The target is a DNA packaging protein of the QLRG family, from Negativicutes.

Target sequence (its residues carry no chain prefix): MILEELKNYLRTDSNEDDPLIERLAEIADSYIRNSVSNYDEKMKNSDFVKLSDMAKLAIVAELYENRNDTKQQDYSFTIRSIIEQLKWSY

Starting antibody Fv (heavy chain HC and light chain LC, each numbered sequentially): VH: QVQLVQSGAEVKKPGASVKVSCKASGYTFTIYAIHWVRQAPGQGLEWMGRIYPRNGDTKYAPRLQDRVTMTRDTSTSTVYMELSSLRSEDTAVYYCARDSADGDSPFAVWGQGTTVTVSS VL: DVVMTQSPLSLPVTLGQPASISCKSSQSLFLKHLHDFLNWFQQRPGQSPRRLIYKASKRDSGVPDRFSGSGSGTDFTLKISRVEAEDVGVYYCMQDLYLPFTFGQGTRLEIK

In silico complex, binder last:
């Protein structure tokens, strides 16, 4: 996923946060890969790829929108539900 | 045993290029990013960039992006860092380093370093 | 770039005494849902850096328990409860939240 696609999803016009947004995309990829066993095998399934991409965008958006929040919290129910589908439905 | 073994010391003239290798062993080469960090004599550490060996994807520090190229050879489990248009300020020890096993904390394993000297 | 500021830059310590190194970042390194993106490295004379602490407070494998990391957001501390002769070297903090990754200037620890 390229930076311009991420910025369009996040609705940001500025370059100020580009270093953070790119890093958040890396963090999201790592989180999903480490959360799902047999990730490389599952990536051969196009439905898994689409759902994984949706999860990455959702994680990046949640991390970005809450970047100034100082309290630790778990991901939203929606993100957690998608991760459970990636773990067990494929 | 996870190891990163780097190529030997190099002496270059200003304007030349240098290509340093970092050979990985003891783990699945394609899974973890390899980063490059340099240290000028008596100075601190500077992150140069990283490569994902799986697909060759790279990210470079903005200060260096016009002069640095990172590549990999999956058949030999080796990454390369090439720095062009060398200046005396590029004299440093160059390290490769791998991400942690969990993939969310960098620089868990380091190479031994490669000294590059740029002198006229 | 995120600026990482260490203090002190030079730290002479008597063997067996505690040591404390401060690291301050120009941006918060905490992300909701994850952790603080702050790491500590030790570089002994003539050696490659070695990771001591990651995620601000997690000790790396094989690192003695006299090393501890604390802090959150912009202010972080590395503590050595009882300095040993083998602890001589330079200590660096590093942030890995913002690209490019950036290091503190280093703190040189010496036995006085």
């Amino acid at each position: 996923m390229i930076l311009e696609e991420l910025k369009n999803y996040l609705r940001t016009d500025s370059n100020e946060d580009d270093p953070l947004i790119e890093r958040l995309a890396e963090i999201a990829d790592s989180y999903i890969r480490n959360s799902v066993s047999n990730y490389d095998e599952k990536m051969k399934n196009s439905d898994f790829v689409k759902l994984s991409d949706m999860a990455k965008l959702a994680i990046v958006a949640e991390l970005y929108e809450n970047r100034n929040d100082t309290k630790q919290q778990d991901y939203s129910f929606t993100i957690r539900s998608i991760i459970e589908q990636l773990k067990w439905s494929y | 045993q996870v190891q990163l073994v780097q190529s030997g010391a190099e002496v270059k003239k200003p304007g030349a290029s240098v290509k340093v290798s970092c050979k990985a062993s003891g783990y699945t080469f394609t899974i973890y990013a390899i980063h490059w960090v340099r240290q000028a004599p008596g100075q601190g550490l500077e992150w140069m960039g990283r490569i994902y060996p799986r697909n060759g994807d790279t990210k470079y520090a903005p200060r260096l992006q016009d002069r640095v190229t990172m590549t990999r050879d999956t058949s030999t489990s080796t990454v390369y860092m090439e720095l062009s248009s060398l200046r005396s300020e590029d004299t440093a020890v160059y390290y490769c380093a791998r991400d942690s096993a969990d993939g969310d904390s960098p620089f868990a394993v380091w190479g031994q370093g490669t000294t590059v000297t740029v002198s006229s | 770039d995120v600026v990482m500021t260490q203090s002190p830059l030079s730290l002479p310590v008597t063997l067996g005494q505690p040591a404390s190194i401060s690291c301050k970042s120009s941006q918060s390194l905490f992300l909701k849902h994850l952790h603080d993106f702050l790491n500590w490295f030790q570089q002994r004379p003539g050696q490659s850096p070695r990771r001591l602490i990651y995620k601000a407070s997690k000790r790396d494998s094989g690192v003695p328990d006299r090393f501890s990391g604390s802090g959150s957001g912009t202010d972080f501390t590395l503590k050595i409860s009882r300095v040993e002769a083998e602890d001589v070297g330079v200590y660096y903090c590093m942030q890995d939240l913002y690209l490019p990754f950036t290091f503190g200037q280093g703190t040189r620890l010496e036995i006085k």

Every structure and every verdict on binding here comes from computation, not experiment.

## Mutant 1

HC D104 grazes target S30, and LC L99 rests against R23. What does HC D104->L + LC L99->H do?

The mutant scores above the start and becomes the baseline. HC L104 packs against S30, while LC H99 stays on R23. Leucine may be easier to bury than aspartate, though either mutation could be responsible.

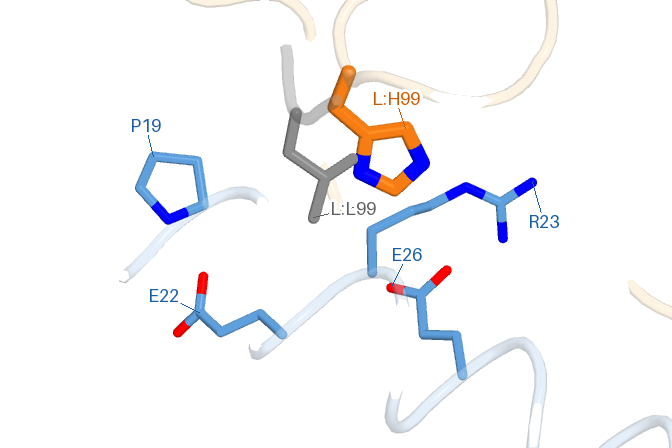
LC L99->H, old side chain gray and new orange, with target P19, E22, R23 and E26 in blue. These views use one predicted model apiece and draw its polar contacts as dashes; the discussion ignores those that don't recur across predictions.

## Mutant 2

LC F30 lies along the target's D69–Q72 loop, LC K32 salt-bridges D69, LC H33 hydrogen-bonds E62, and LC H99 touches R23. How does LC F30->Y + K32->N + H33->G + H99->Y fare?

It scores about level, so the baseline stands. LC N32 bonds to the loop backbone and LC Y99 to E26, perhaps offsetting reduced contact at LC Y30 and LC G33.

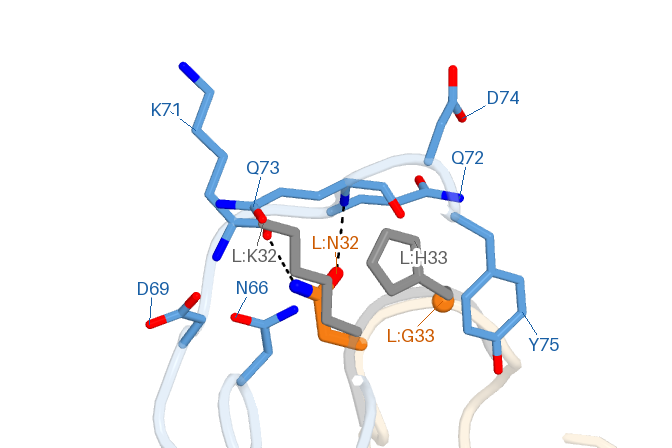
LC K32->N + H33->G with target N66, D69 and K71–Y75.

## Mutant 3

LC K32 still pairs with D69, and LC H33 touches E62 and Y75. What about LC K32->N + H33->L?

The score is essentially unchanged, and neither is kept. LC N32 bonds to the loop backbone, and LC L33 meets E62, L63, Q73 and D74, apparently an even trade.

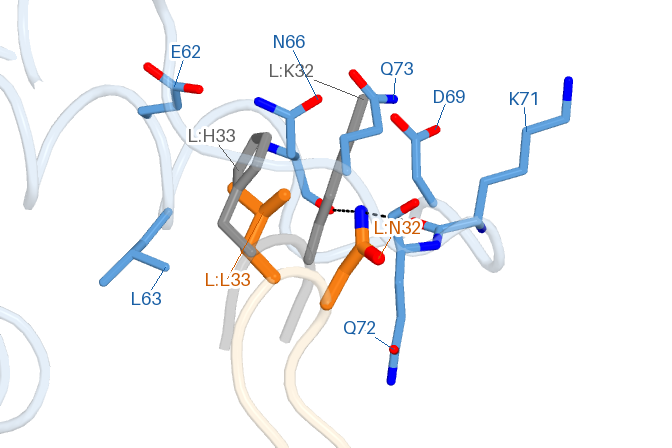
LC K32->N + H33->L near target E62, L63, N66 and D69.

## Mutant 4

HC Y52 skims E26 and S30, while HC R54 sits near the like-charged R33. What if HC Y52->R + R54->Y accompanies LC K32->N + H33->L?

This is a better predicted binder, and all four mutations carry forward. HC R52 salt-bridges D29, and HC Y54 lies against R33. Since the LC pair alone was neutral, improved charge matching by the HC pair is the likely cause.

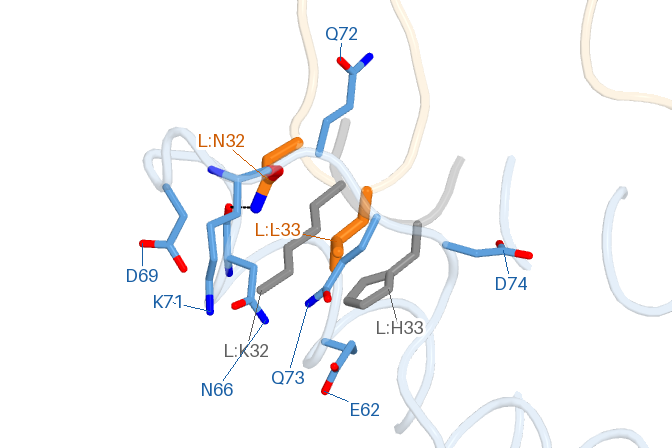
LC K32->N + H33->L near target E62, N66, D69 and K71–D74.

## Mutant 5

HC A33 has no stable target contact, LC L34 touches I27, L63 and Y75, and LC H35 brushes Q72. What follows from HC A33->G + LC L34->Y + LC H35->G?

The mutant is far superior by the score and becomes the baseline. LC Y34 keeps the packing and hydrogen-bonds Y75; elsewhere, HC L104 reaches I27 and HC K59 salt-bridges E22. Tyrosine plausibly suits this hydrophobic patch with a polar edge. The glycines make no steady contact but may let the loops settle.

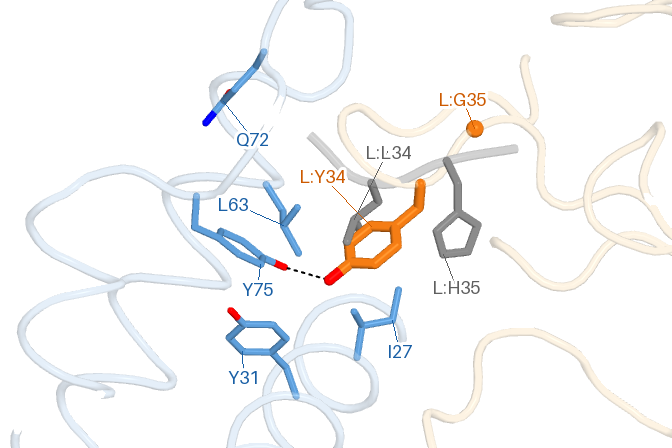
LC L34->Y + H35->G with target I27, Y31, L63, Q72 and Y75.

## Mutant 6

HC K59 pairs with E22, LC L31 touches L24 and R67, LC L33 lines Q72–Y75, and LC L97 meets L20. How does HC K59->H + LC L31->Y + LC L33->Y + LC L97->Q compare?

It scores far below the baseline. HC H59 loses the salt bridge, and LC Q97 hardly reaches L20. Both tyrosines find hydrogen bonds, but their bulk may displace LC N32, which loses bonds to R67 and Q72.

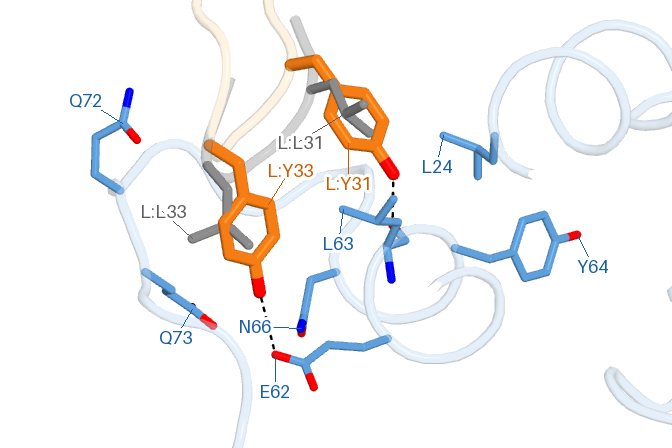
LC L31->Y + L33->Y near target L24, E62, L63 and Q73.

## Mutant 7

HC L104 and LC F37 cover I27, LC L31 contacts L24 and R67, and LC F101 rests on R23. What does HC L104->N + LC L31->I + LC F37->L + LC F101->L give?

The result is a poorer predicted binder. LC I31 keeps its partners, but the other three only graze the target, suggesting that packing over R23 and I27 matters.

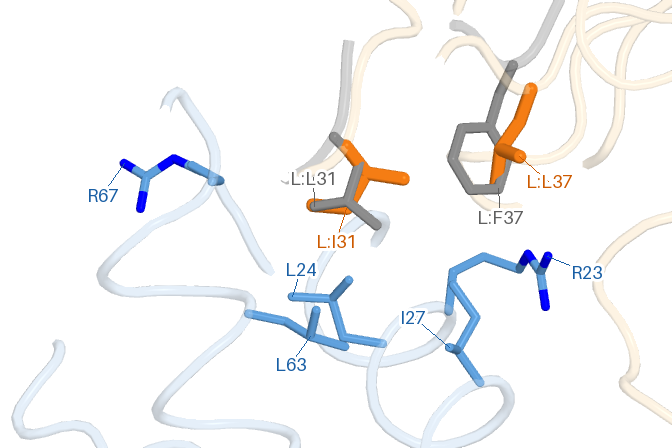
LC L31->I + F37->L with target R23, L24, I27, L63 and R67.

## Mutant 8

HC Y54 leans on R33, and HC D102 skims S30 and N34. Does HC Y54->V + D102->N shift the score?

Not appreciably, and the baseline stays. Both new residues make only glancing contact, so the ring against R33 appears dispensable.

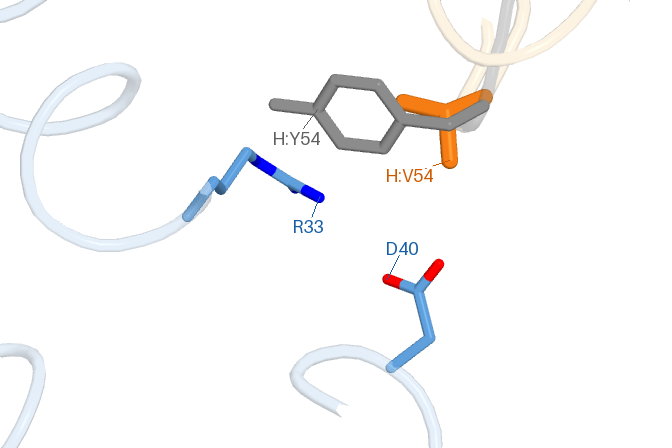
HC Y54->V with target R33 and D40.

## Mutant 9

HC D102 brushes S30 and N34, LC N32 hydrogen-bonds N66, R67 and Q72, and LC L33 lines Q72–Y75. Where does HC D102->H + LC N32->Q + LC L33->S land?

It is far inferior by the score. HC H102 gains a backbone bond to N34, and both new LC residues bond to Q73. These probably cannot replace the shorter asparagine's network and the leucine's broad packing.

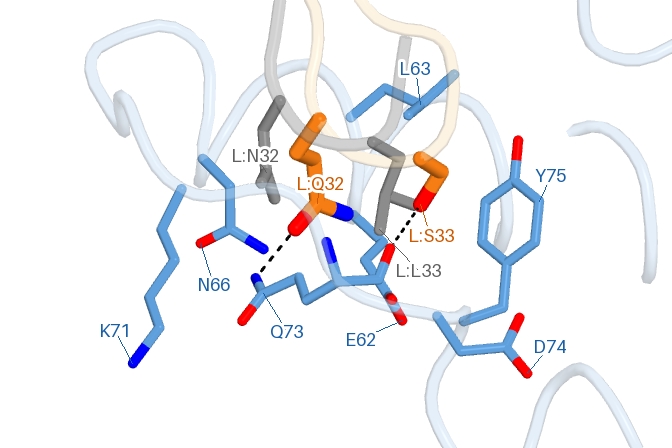
LC N32->Q + L33->S near target N66, Q73 and Y75.

## Mutant 10

HC R52 salt-bridges D29, HC L104 touches I27, and LC Y98 covers P19 and L20. What comes of HC R52->G + HC L104->T + LC Y98->L?

It roughly ties the baseline and is not adopted. HC T104 and LC L98 preserve their positions' packing. HC G52 loses contact, so the D29 bridge seems optional here.

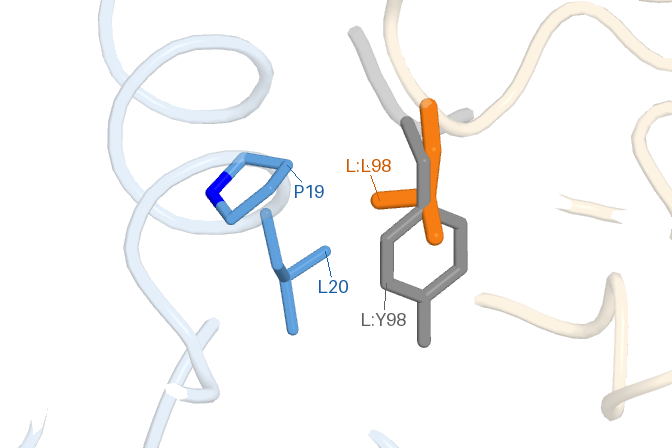
LC Y98->L with target P19 and L20.

## Mutant 11

HC R52 pairs with D29, LC L33 lies along Q72–Y75, and LC H99 contacts P19, E22, R23 and E26. How does HC R52->I + LC L33->K + LC H99->Y score?

It falls below the baseline. HC I52 loses D29, LC Y99 retains R23 and E26, and LC K33 trades much of the loop packing for a salt bridge to E62. That trade is the likeliest cost, since neutral mutants also drop the D29 bridge or carry LC Y99.

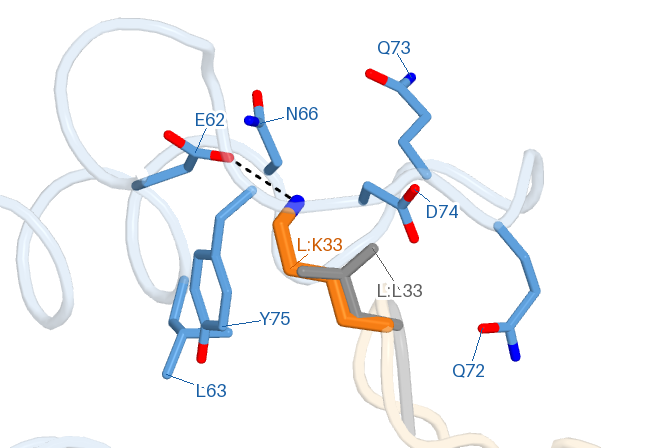
LC L33->K near target E62 and Q72–Y75.

## Mutant 12

HC K59 bridges to E22, LC F37 sits on I27, and LC Y98 covers P19 and L20. What is the effect of HC K59->Q + LC F37->K + LC Y98->T?

This mutant is inferior by the score. HC Q59 loses the bridge, and LC T98 swaps packing for a bond to L20's backbone. LC K37 brings positive charge near R23, which probably repels it.

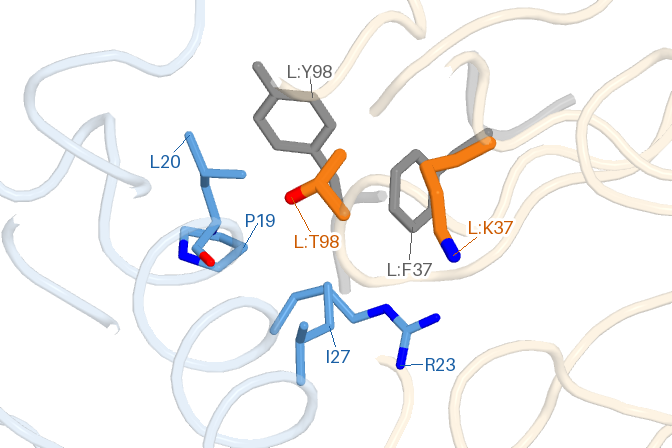
LC F37->K + Y98->T with target P19, L20, R23 and I27.

## Mutant 13

HC K59 pairs with E22, HC L104 meets I27, LC F30 touches N68 and T70, and LC Y98 spans P19 and L20. What about HC K59->Q + HC L104->F + LC F30->N + LC Y98->F?

It is a far poorer predicted binder. Both new phenylalanines maintain packing, so suspicion falls on HC Q59, which only hydrogen-bonds E22, and LC N30, which nearly leaves the target loop.

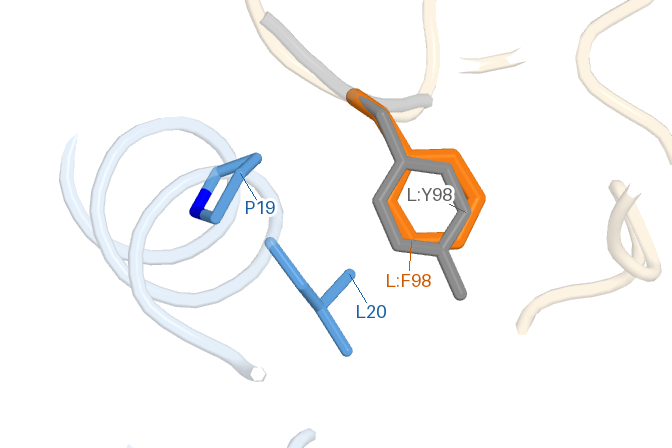
LC Y98->F with target P19 and L20.

## Mutant 14

HC K59 salt-bridges E22, LC F30 contacts N68 and T70, and LC Y34 and LC H99 hydrogen-bond Y75 and E26, respectively. How does HC K59->R + LC F30->T + LC Y34->L + LC H99->F do?

It scores below the baseline. HC R59 bridges both E22 and E26, but LC T30 loses loop packing, and LC L34 and LC F99 lack side-chain hydrogen bonds. Those losses apparently outweigh the added charge pairing.

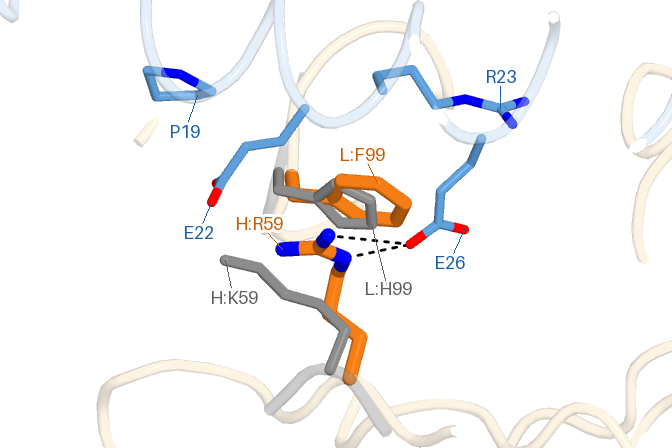
HC K59->R + LC H99->F with target P19, E22, R23 and E26.

## Mutant 15

HC I31 makes no lasting contact, HC G103's backbone bonds to R23, and LC H99 bonds to P19 and E26. What does HC I31->D + HC G103->Y + LC H99->Y change?

The score holds about steady, and the baseline remains. HC D31 stays out of contact, HC Y103 keeps the backbone bond and touches E26, and LC Y99 still bonds to E26. Those preserved bonds may explain the tolerance.

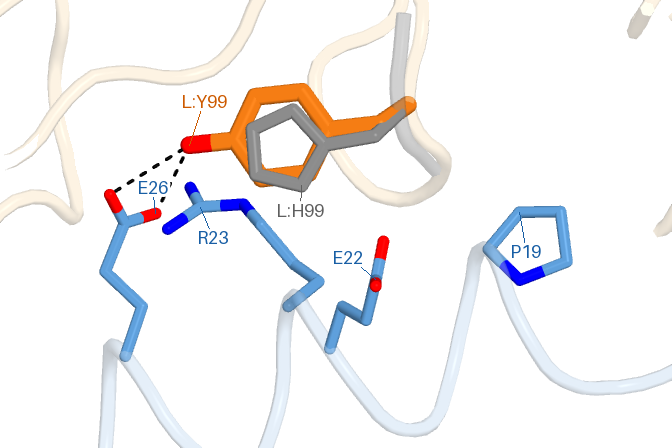
LC H99->Y with target P19, E22, R23 and E26.

## Mutant 16

HC R50 salt-bridges E26, HC Y54 touches R33, LC Y34 bonds to Y75, and LC L97 rests on L20. Where does HC R50->H + HC Y54->D + LC Y34->L + LC L97->F stand?

By the score, it is far inferior. HC D54 gains a salt bridge to R33 and LC F97 a backbone bond to R23. Losing the E26 bridge, the Y75 bond and some L20 packing probably costs more.

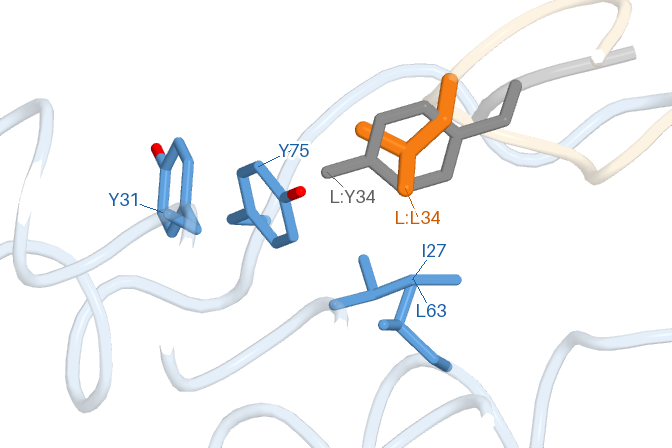
LC Y34->L with target I27, Y31, L63 and Y75.

## Mutant 17

HC R52 contacts E26 and D29, while LC L31 reaches L24 and R67. How does HC R52->K + LC L31->V fare?

It is a poorer predicted binder, with both new side chains barely reaching the target. Because glycine at HC 52 was tolerated in mutant 10, valine's shorter reach is the likelier cause.

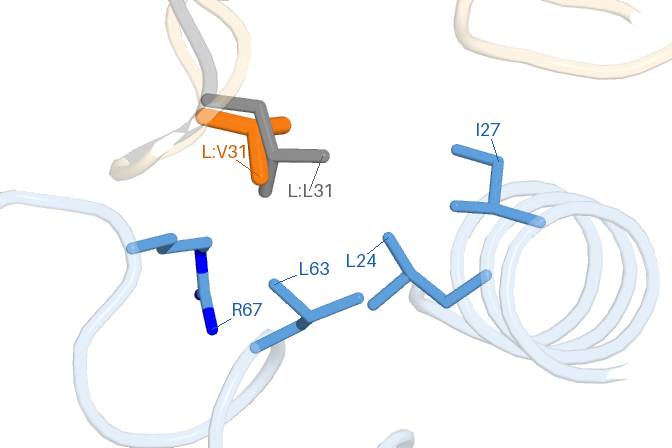
LC L31->V with target L24, I27, L63 and R67.

## Mutant 18

HC R50 pairs with E26, and LC Y34 nestles against I27, L63 and Y75. What results from HC R50->H + LC Y34->I?

The mutant scores below the baseline. HC H50 offers E26 only a hydrogen bond, while LC I34 loses Y75 and merely brushes I27 and L63. Either loss could explain the decline.

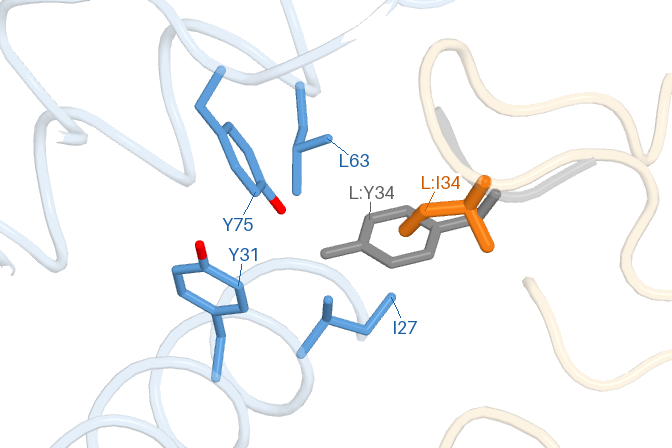
LC Y34->I with target I27, Y31, L63 and Y75.

## What the predictions favor

Mutant 5, which includes the mutations of mutants 1 and 4, is the best design and scores far above the start.

Final sequence: VH: QVQLVQSGAEVKKPGASVKVSCKASGYTFTIYGIHWVRQAPGQGLEWMGRIRPYNGDTKYAPRLQDRVTMTRDTSTSTVYMELSSLRSEDTAVYYCARDSADGLSPFAVWGQGTTVTVSS VL: DVVMTQSPLSLPVTLGQPASISCKSSQSLFLNLYGDFLNWFQQRPGQSPRRLIYKASKRDSGVPDRFSGSGSGTDFTLKISRVEAEDVGVYYCMQDLYHPFTFGQGTRLEIK

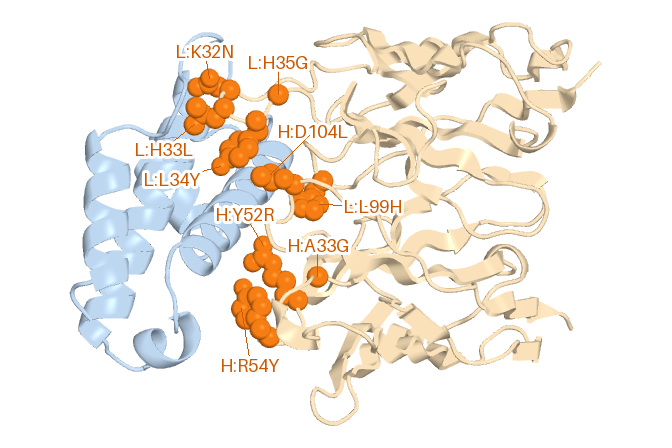
The final complex, target pale blue and binder pale orange, with side chains that differ from the start as orange spheres.

Along the target's P19–I27 helix, the predictions favor positive side chains at HC 50 and HC 59 facing E26 and E22, with LC D96 opposite R23. They also favor aromatic rings at LC 37 and LC 101, leucine at LC 97, and a hydrogen-bonding ring at LC 99.

Toward L63 and the following loop, they favor phenylalanine at LC 30, leucines at LC 31 and LC 33, backbone-binding asparagine at LC 32, and tyrosine at LC 34 spanning I27, L63 and Y75. Because mutations came in groups, these preferences are inferences.

HC 52, HC 54 and HC 102 appear more forgiving. The predictions argue against positive charge near R23 or R33, removing the bridges to E22 and E26, and shrinking or crowding the side chains at LC 30–34.